Fitting an antibody Fv to a YcfA-like protein

How can a binder cover greasy side chains without stranding the polar and charged groups among them? This site on a YcfA-like protein poses that problem, mixing all three kinds across a helix and the loops at both ends of the chain. Every structure and outcome here is a computational prediction, and none is a laboratory measurement.

Target sequence: MNMLNARHLKTLSLIFSVPTPSALEWRKIEVLFIALGAKVSEGKGSRVRFEINNVVASFHRPHPDKEAKIYQVRDAKTFLETIGVKP

Starting antibody Fv: VH: QVQLQQWGAGLLKPSETLSLTCAVYGGSLRLALLSWIRQPPGKGLEWIGEIFDKVFINYNPSLKSRVTMSVDTSKNQFSLKVSSVTAADTAVYFCARWDLVDNGNMVWGKGTTVTVSS VL: QSVLTQPPSASGTPGQRVSISCSGSSSNIGSYPVWWYQQLPGTAPKLLIFDNNKRPSGVPDRFSGSKSGTSASLAISGLRSEDEADYYCAAEDSSTNSRVFGTGTKVTVL

Modelled complex:
Amino acid sequence: MNMLNARHLKTLSLIFSVPTPSALEWRKIEVLFIALGAKVSEGKGSRVRFEINNVVASFHRPHPDKEAKIYQVRDAKTFLETIGVKP
Amino acid sequence: QVQLQQWGAGLLKPSETLSLTCAVYGGSLRLALLSWIRQPPGKGLEWIGEIFDKVFINYNPSLKSRVTMSVDTSKNQFSLKVSSVTAADTAVYFCARWDLVDNGNMVWGKGTTVTVSS
Amino acid sequence: QSVLTQPPSASGTPGQRVSISCSGSSSNIGSYPVWWYQQLPGTAPKLLIFDNNKRPSGVPDRFSGSKSGTSASLAISGLRSEDEADYYCAAEDSSTNSRVFGTGTKVTVL
Repeated sequence: MNMLNARHLKTLSLIFSVPTPSALEWRKIEVLFIALGAKVSEGKGSRVRFEINNVVASFHRPHPDKEAKIYQVRDAKTFLETIGVKP
Repeated sequence: QVQLQQWGAGLLKPSETLSLTCAVYGGSLRLALLSWIRQPPGKGLEWIGEIFDKVFINYNPSLKSRVTMSVDTSKNQFSLKVSSVTAADTAVYFCARWDLVDNGNMVWGKGTTVTVSS
Repeated sequence: QSVLTQPPSASGTPGQRVSISCSGSSSNIGSYPVWWYQQLPGTAPKLLIFDNNKRPSGVPDRFSGSKSGTSASLAISGLRSEDEADYYCAAEDSSTNSRVFGTGTKVTVL
């Protein structure tokens, strides 16, 4: 696992915020997953997969918007909880 | 407004363990960056380490072998231990809490003077 | 540990502009945002500037920060006697996986 910087930790805080944010950019979530050591696999179209410790999560990158959909932020939260990141 | 109150033993002998506690009032330990920083007499600031919630801990590499930080969520407190102290550990020790979602919201404790006798 | 280099002192008369430099490397200031802290005599530090050039609520706009390459600068315009303090820059450092502070600058108001 790479060192997390302040921007990574802010993204993590936002993912776990109540209410779930509607303005969090998908790119920041993706960067956080990579910083946590995720292996990234590109799929067809907008599909992307992340794997940490044999746990896999699949997403569609939002398009044309930059912001992650609320359900994607919730899915990101679930992925993080599953790998043991439970703030 | 978030406030920090810190305490611990201020006078130690060499080889003892420094133990400090910081209580958070008006805010949560959850989703915050919790830090310890020290300042030797007449000198600058030195980062000791930080803990994000209970998940990510990072220590100053030069101190890592002697430093332990912990969180007590039931008391809304976080703590610092520094083992095997020497005169070089004499300093004012500050706790700090940074609300990463509200970037400008960072609060420091008032400091605890720790003296290690020679 | 890497350290960020600041001049040990700076001075000015009331109303003048004072600038404090902070010199680092590609592993810290060159890659990560710079923070500035003000420490009034006998007190804990206070966050003055975050993310290179942003001010927390309650910090006057006469305090400003900038960054270029591996160096950063804090400027105090309209210097006041209450600005007499020690000022520290800080940044994350990837070479040591730590946070590093500057050497500190004592600002004196003449």

Numbering is sequential along each chain. Binder residues are marked VH or VL, and unmarked residues belong to the target. Each round edits the best design so far, called the template, and is judged against it.

What happens with VH L31→Y, in CDR-H1? The edit is predicted to impair binding severely. The leucine lies against S13, F16 and P87, with a backbone hydrogen bond to S13, whereas the tyrosine variant cannot be placed reliably. A bulky ring may not fit between the helix and the target's last residue.

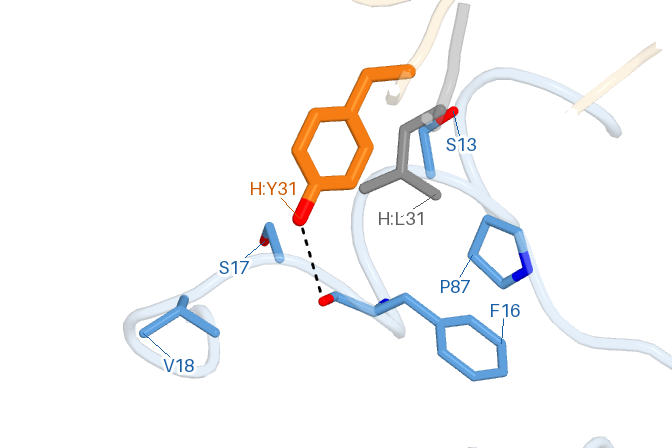
VH L31→Y near S13, F16 and P87, with the old side chain gray, the new one orange and target residues blue. Only one of the repeated predictions is pictured each time, with dashes for its possible hydrogen bonds; the text follows the consensus of the predictions, so the two can differ.

How does VH V55→E + VH V101→E + VL S98→W fare? It is expected to be a much weaker binder. VH V101 rests on S13 and L14, while VH V55 skims K86 and VL S98 skims M3. The variant has no dependable pose. A carboxylate beside L14 could be costly, but these edits cannot be judged separately.

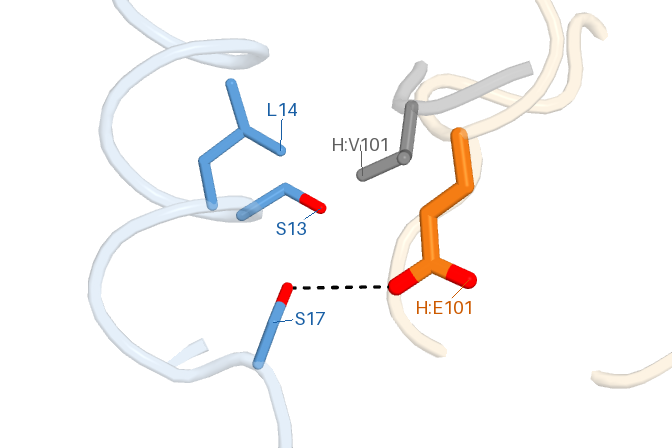
VH V101→E with target S13, L14 and S17.

What about VH R30→K + VH F56→S + VL S98→E? The predicted effect is strongly negative. VH R30 meets P87, VL S98 is peripheral, and VH F56 covers a hydrophobic patch of L4, L12, L36 and V85. Serine would probably leave that patch exposed, although the variant's placement is too uncertain to show it.

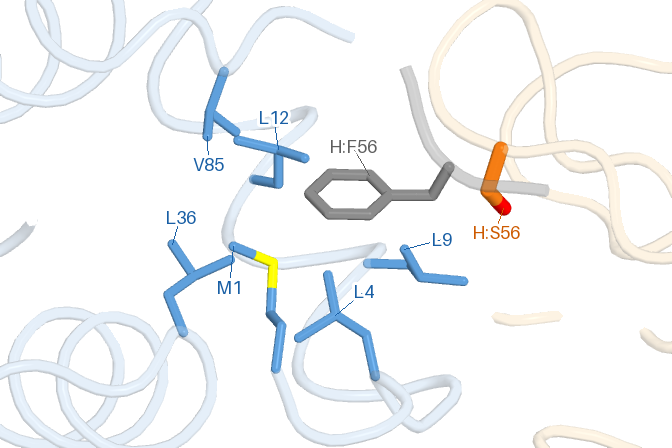
VH F56→S with target L4, L12, L36 and V85.

What does VH N103→D do in CDR-H3? It is predicted to improve binding. The asparagine only brushes K10, but aspartate, similar in shape and negatively charged, forms a salt bridge with it, the likely source of the gain. Elsewhere, VH L31 picks up S17, VH V55 reaches P87, and VH F56 gains L9 while leaving L12, L36 and V85. This variant becomes the template.

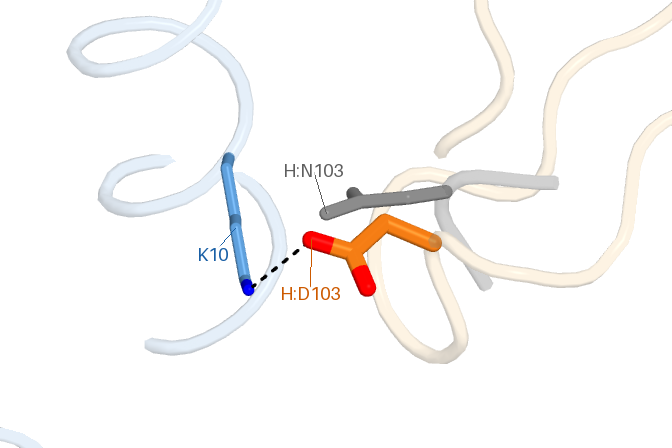
VH N103→D with target K10.

Where does VH F52→L + VH F56→H + VH D103→T lead? It greatly underperforms the template in silico. In CDR-H2, VH F52 contacts L9, L12 and P87, and VH F56 contacts M3, L4 and L9. Both change just as threonine removes the charge paired with K10. No trustworthy arrangement emerges, and this round cannot apportion the blame.

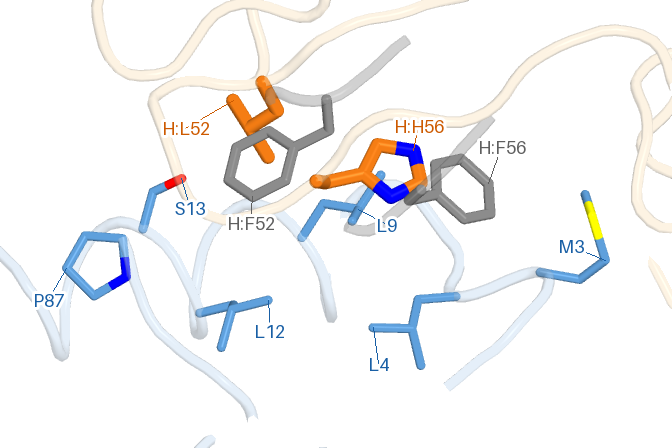
VH F52→L + VH F56→H with target M3, L4, L9, L12 and P87.

How does VH L31→F + VH W98→I + VH L100→I compare? It is expected to reduce affinity sharply, and its position on the target is unresolved. In the template, VH L31 touches S13, F16, S17 and P87, VH W98 covers A6, and VH L100 lies along L9 and K10. All the replacements are hydrophobic, which suggests that shape matters as well as greasiness.

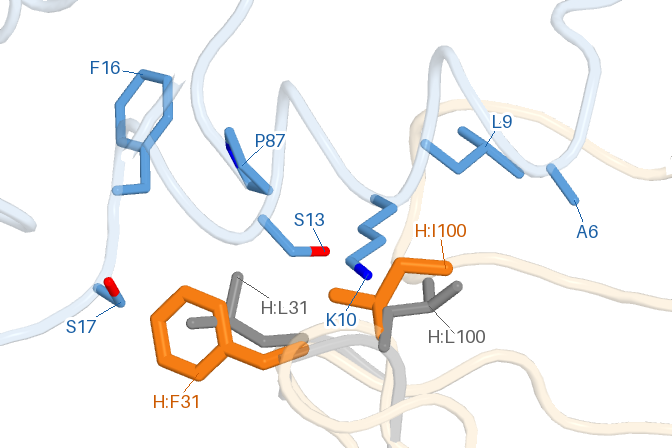
VH L31→F + VH L100→I, overlaid on the template's pose, with target L9, K10, S13 and F16.

What follows from VH F56→V alone? Binding is predicted to be heavily impaired. The phenylalanine reaches M3, L4 and L9, while the valine variant yields no reliable contacts. A short side chain that branches near the backbone seems a poor substitute for a flat ring here.

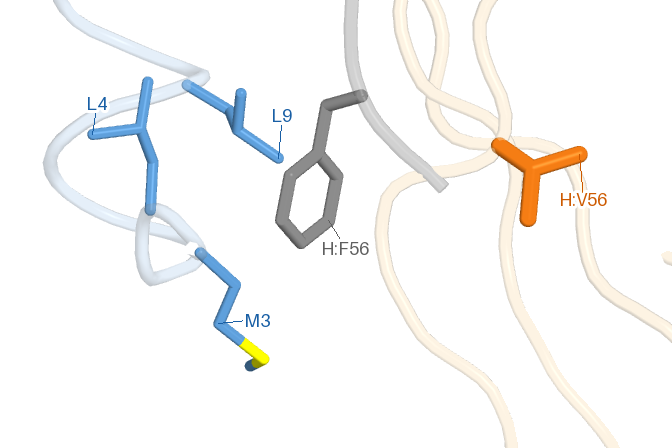
VH F56→V, overlaid on the template's pose, with target M3, L4 and L9.

And VH F56→V + VH N58→I + VL R99→W? This is also expected to be a far weaker binder, with no settled pose. In the template, VH N58 touches M3 and VL R99 grazes A6. Because VH F56→V is damaging alone, losing that ring could suffice, and little can be concluded about the other edits.

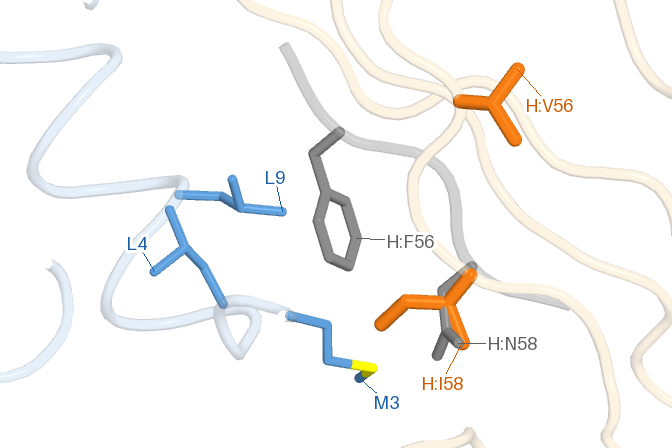
VH F56→V + VH N58→I, overlaid on the template's pose, with target M3, L4 and L9.

What comes of VH F52→L + VH D53→L + VL E92→K? The predicted effect is large and negative. VH F52 and VH D53 both meet P87, and VL E92, in CDR-L3, hydrogen-bonds to the backbone of A6. Lysine's side chain cannot accept such a bond, which may contribute, but the new geometry is uncertain.

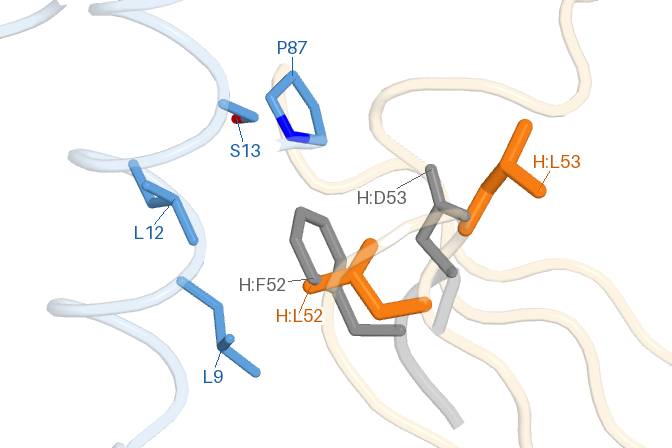
VH F52→L + VH D53→L with target L9, L12, S13 and P87.

How does VH F52→H perform? It underperforms by a wide margin in silico and cannot be positioned with confidence. Histidine keeps a ring but is smaller and more polar than phenylalanine, so it probably matches the nonpolar cluster of L9, L12 and P87 less well.

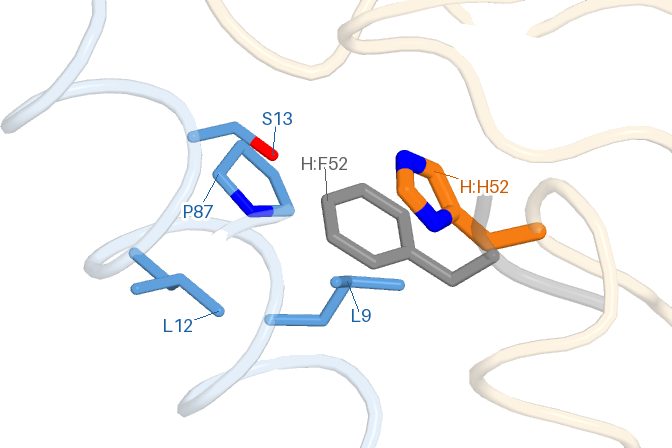
VH F52→H with target L9, L12, S13 and P87.

What is the effect of VH L100→E + VH V101→S + VL N97→L? The combination is predicted to impair binding greatly. VH L100 and VH V101 together cover L9, K10, S13 and L14, while VL N97 touches M1. The variant's contacts are undetermined, but making that CDR-H3 pair polar plausibly costs more than glutamate could gain near K10.

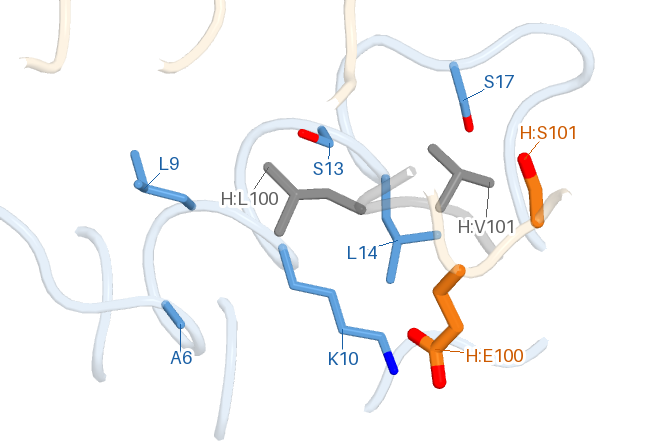
VH L100→E + VH V101→S, overlaid on the template's pose, with target L9, K10, S13 and L14.

What does VH F56→H do by itself? It is expected to enhance affinity greatly, and it enters the template. Histidine keeps the contact with L9 and gives up M3 and L4, while VH V55 gains L12 and VH V101 gains S17. The smaller ring may let other residues settle closer, though its own contacts do not explain the gain. The loss in round five now appears to stem from the accompanying edits or their combination with this one.

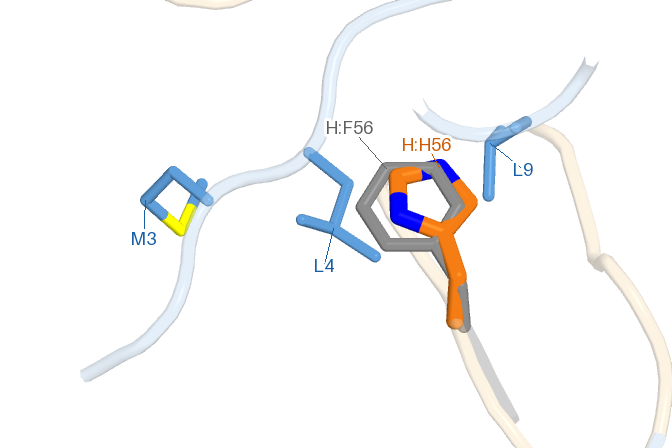
VH F56→H with target M3, L4 and L9.

How about VH L31→F + VH L33→N + VH V101→L? The variant is expected to be a much weaker binder and lacks a credible pose. VH L31 and VH V101 both lie against S13 and S17, and VH L33 just reaches L9. Larger side chains could crowd the helix around those serines, but no edit is isolated.

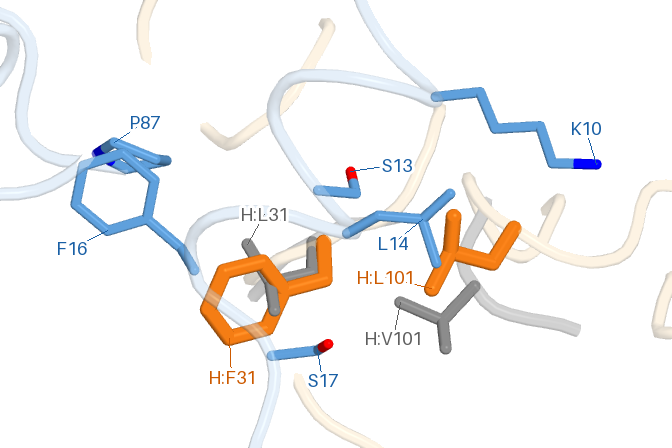
VH L31→F + VH V101→L, overlaid on the template's pose, with target S13, F16, S17 and P87.

What happens with VH F52→N? The predicted effect is strongly negative. Phenylalanine sits against L9 and P87, whereas asparagine hardly reaches L9, and the binder shifts. VL Y32 gains R7, but VH R30 loses its hydrogen bond to the F16 backbone, VH L31 loses F16, and VH V55 loses L12. As in round ten, a large nonpolar ring seems to anchor this region.

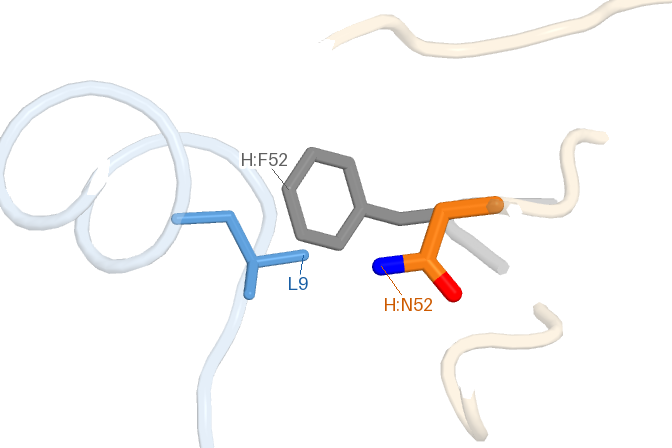
VH F52→N with target L9, the old binder overlaid on the new pose.

How does VH V55→I + VL Y32→F + VL P33→D fare? It outperforms the template in silico, and all three edits are kept. VH I55 retains L12 and P87 and extends to V85. In CDR-L1, VL F32 meets N5 as the tyrosine does, and VL D33 turns a glancing contact with R7 into a salt bridge, although VL S31 loses its backbone hydrogen bond to R7. Fuller packing and charge pairing may both help, but neither can be credited alone.

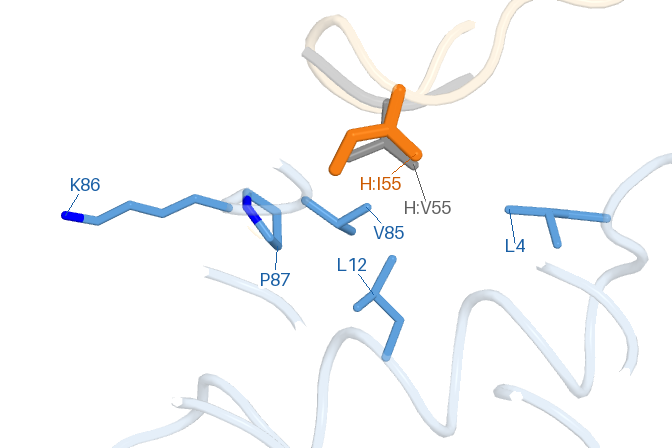
VH V55→I with target L12, V85 and P87.

What does VL N97→S do in CDR-L3? The predicted effect is about neutral, so the template stays. Neither asparagine nor serine holds a lasting contact with the target in this design, which probably explains the tolerance.

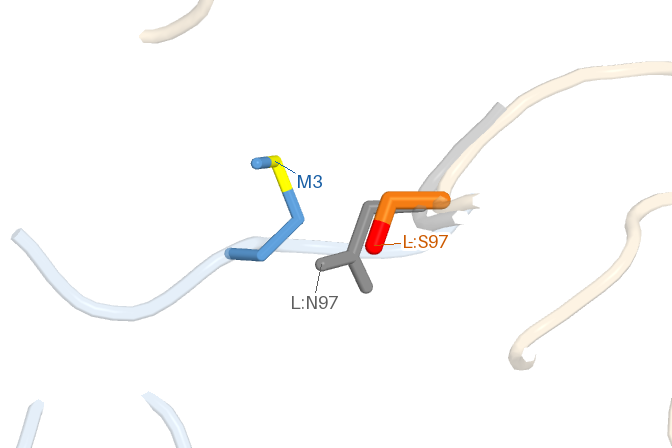
VL N97→S with target M3.

The best design overall is the one from round fifteen, carrying VH V55→I + VH F56→H + VH N103→D + VL Y32→F + VL P33→D. Its interface is modelled with confidence, and it is expected to be a much stronger binder than the starting Fv.

Final sequences: VH: QVQLQQWGAGLLKPSETLSLTCAVYGGSLRLALLSWIRQPPGKGLEWIGEIFDKIHINYNPSLKSRVTMSVDTSKNQFSLKVSSVTAADTAVYFCARWDLVDDGNMVWGKGTTVTVSS VL: QSVLTQPPSASGTPGQRVSISCSGSSSNIGSFDVWWYQQLPGTAPKLLIFDNNKRPSGVPDRFSGSKSGTSASLAISGLRSEDEADYYCAAEDSSTNSRVFGTGTKVTVL

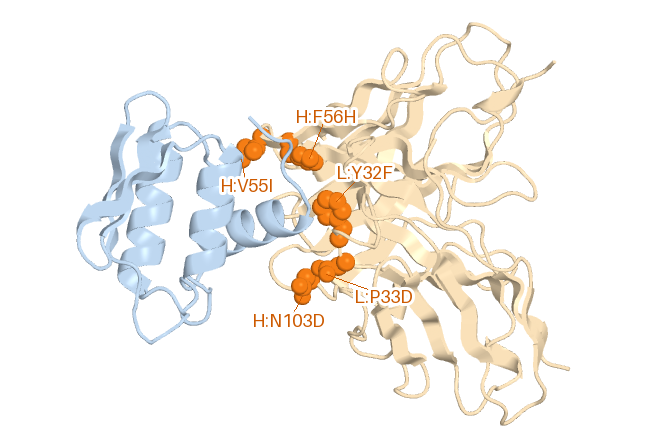
The whole final complex, with the target pale blue, the binder pale orange and side chains that differ from the start as orange spheres.

What, then, does this target want from a binder? The predictions favor a closely fitted hydrophobic center: phenylalanine at VH 52 against L9, L12 and P87, leucine at VH 31 beside F16, and an aliphatic side chain such as isoleucine at VH 55. At VH 56 they prefer histidine to phenylalanine, and phenylalanine to valine. VH W98, VH L100 and VH V101 line the helix, though they are varied only alongside other edits.

Around that center, the predictions favor acidic side chains with specific partners: VH D103 for K10 and, on less direct evidence, VL D33 for R7 and VL E92 for the A6 backbone. They argue against smaller polar residues at VH 52 and tyrosine at VH 31. More tentatively, they also discourage phenylalanine at VH 31 and polar or charged replacements at VH 100 and VH 101.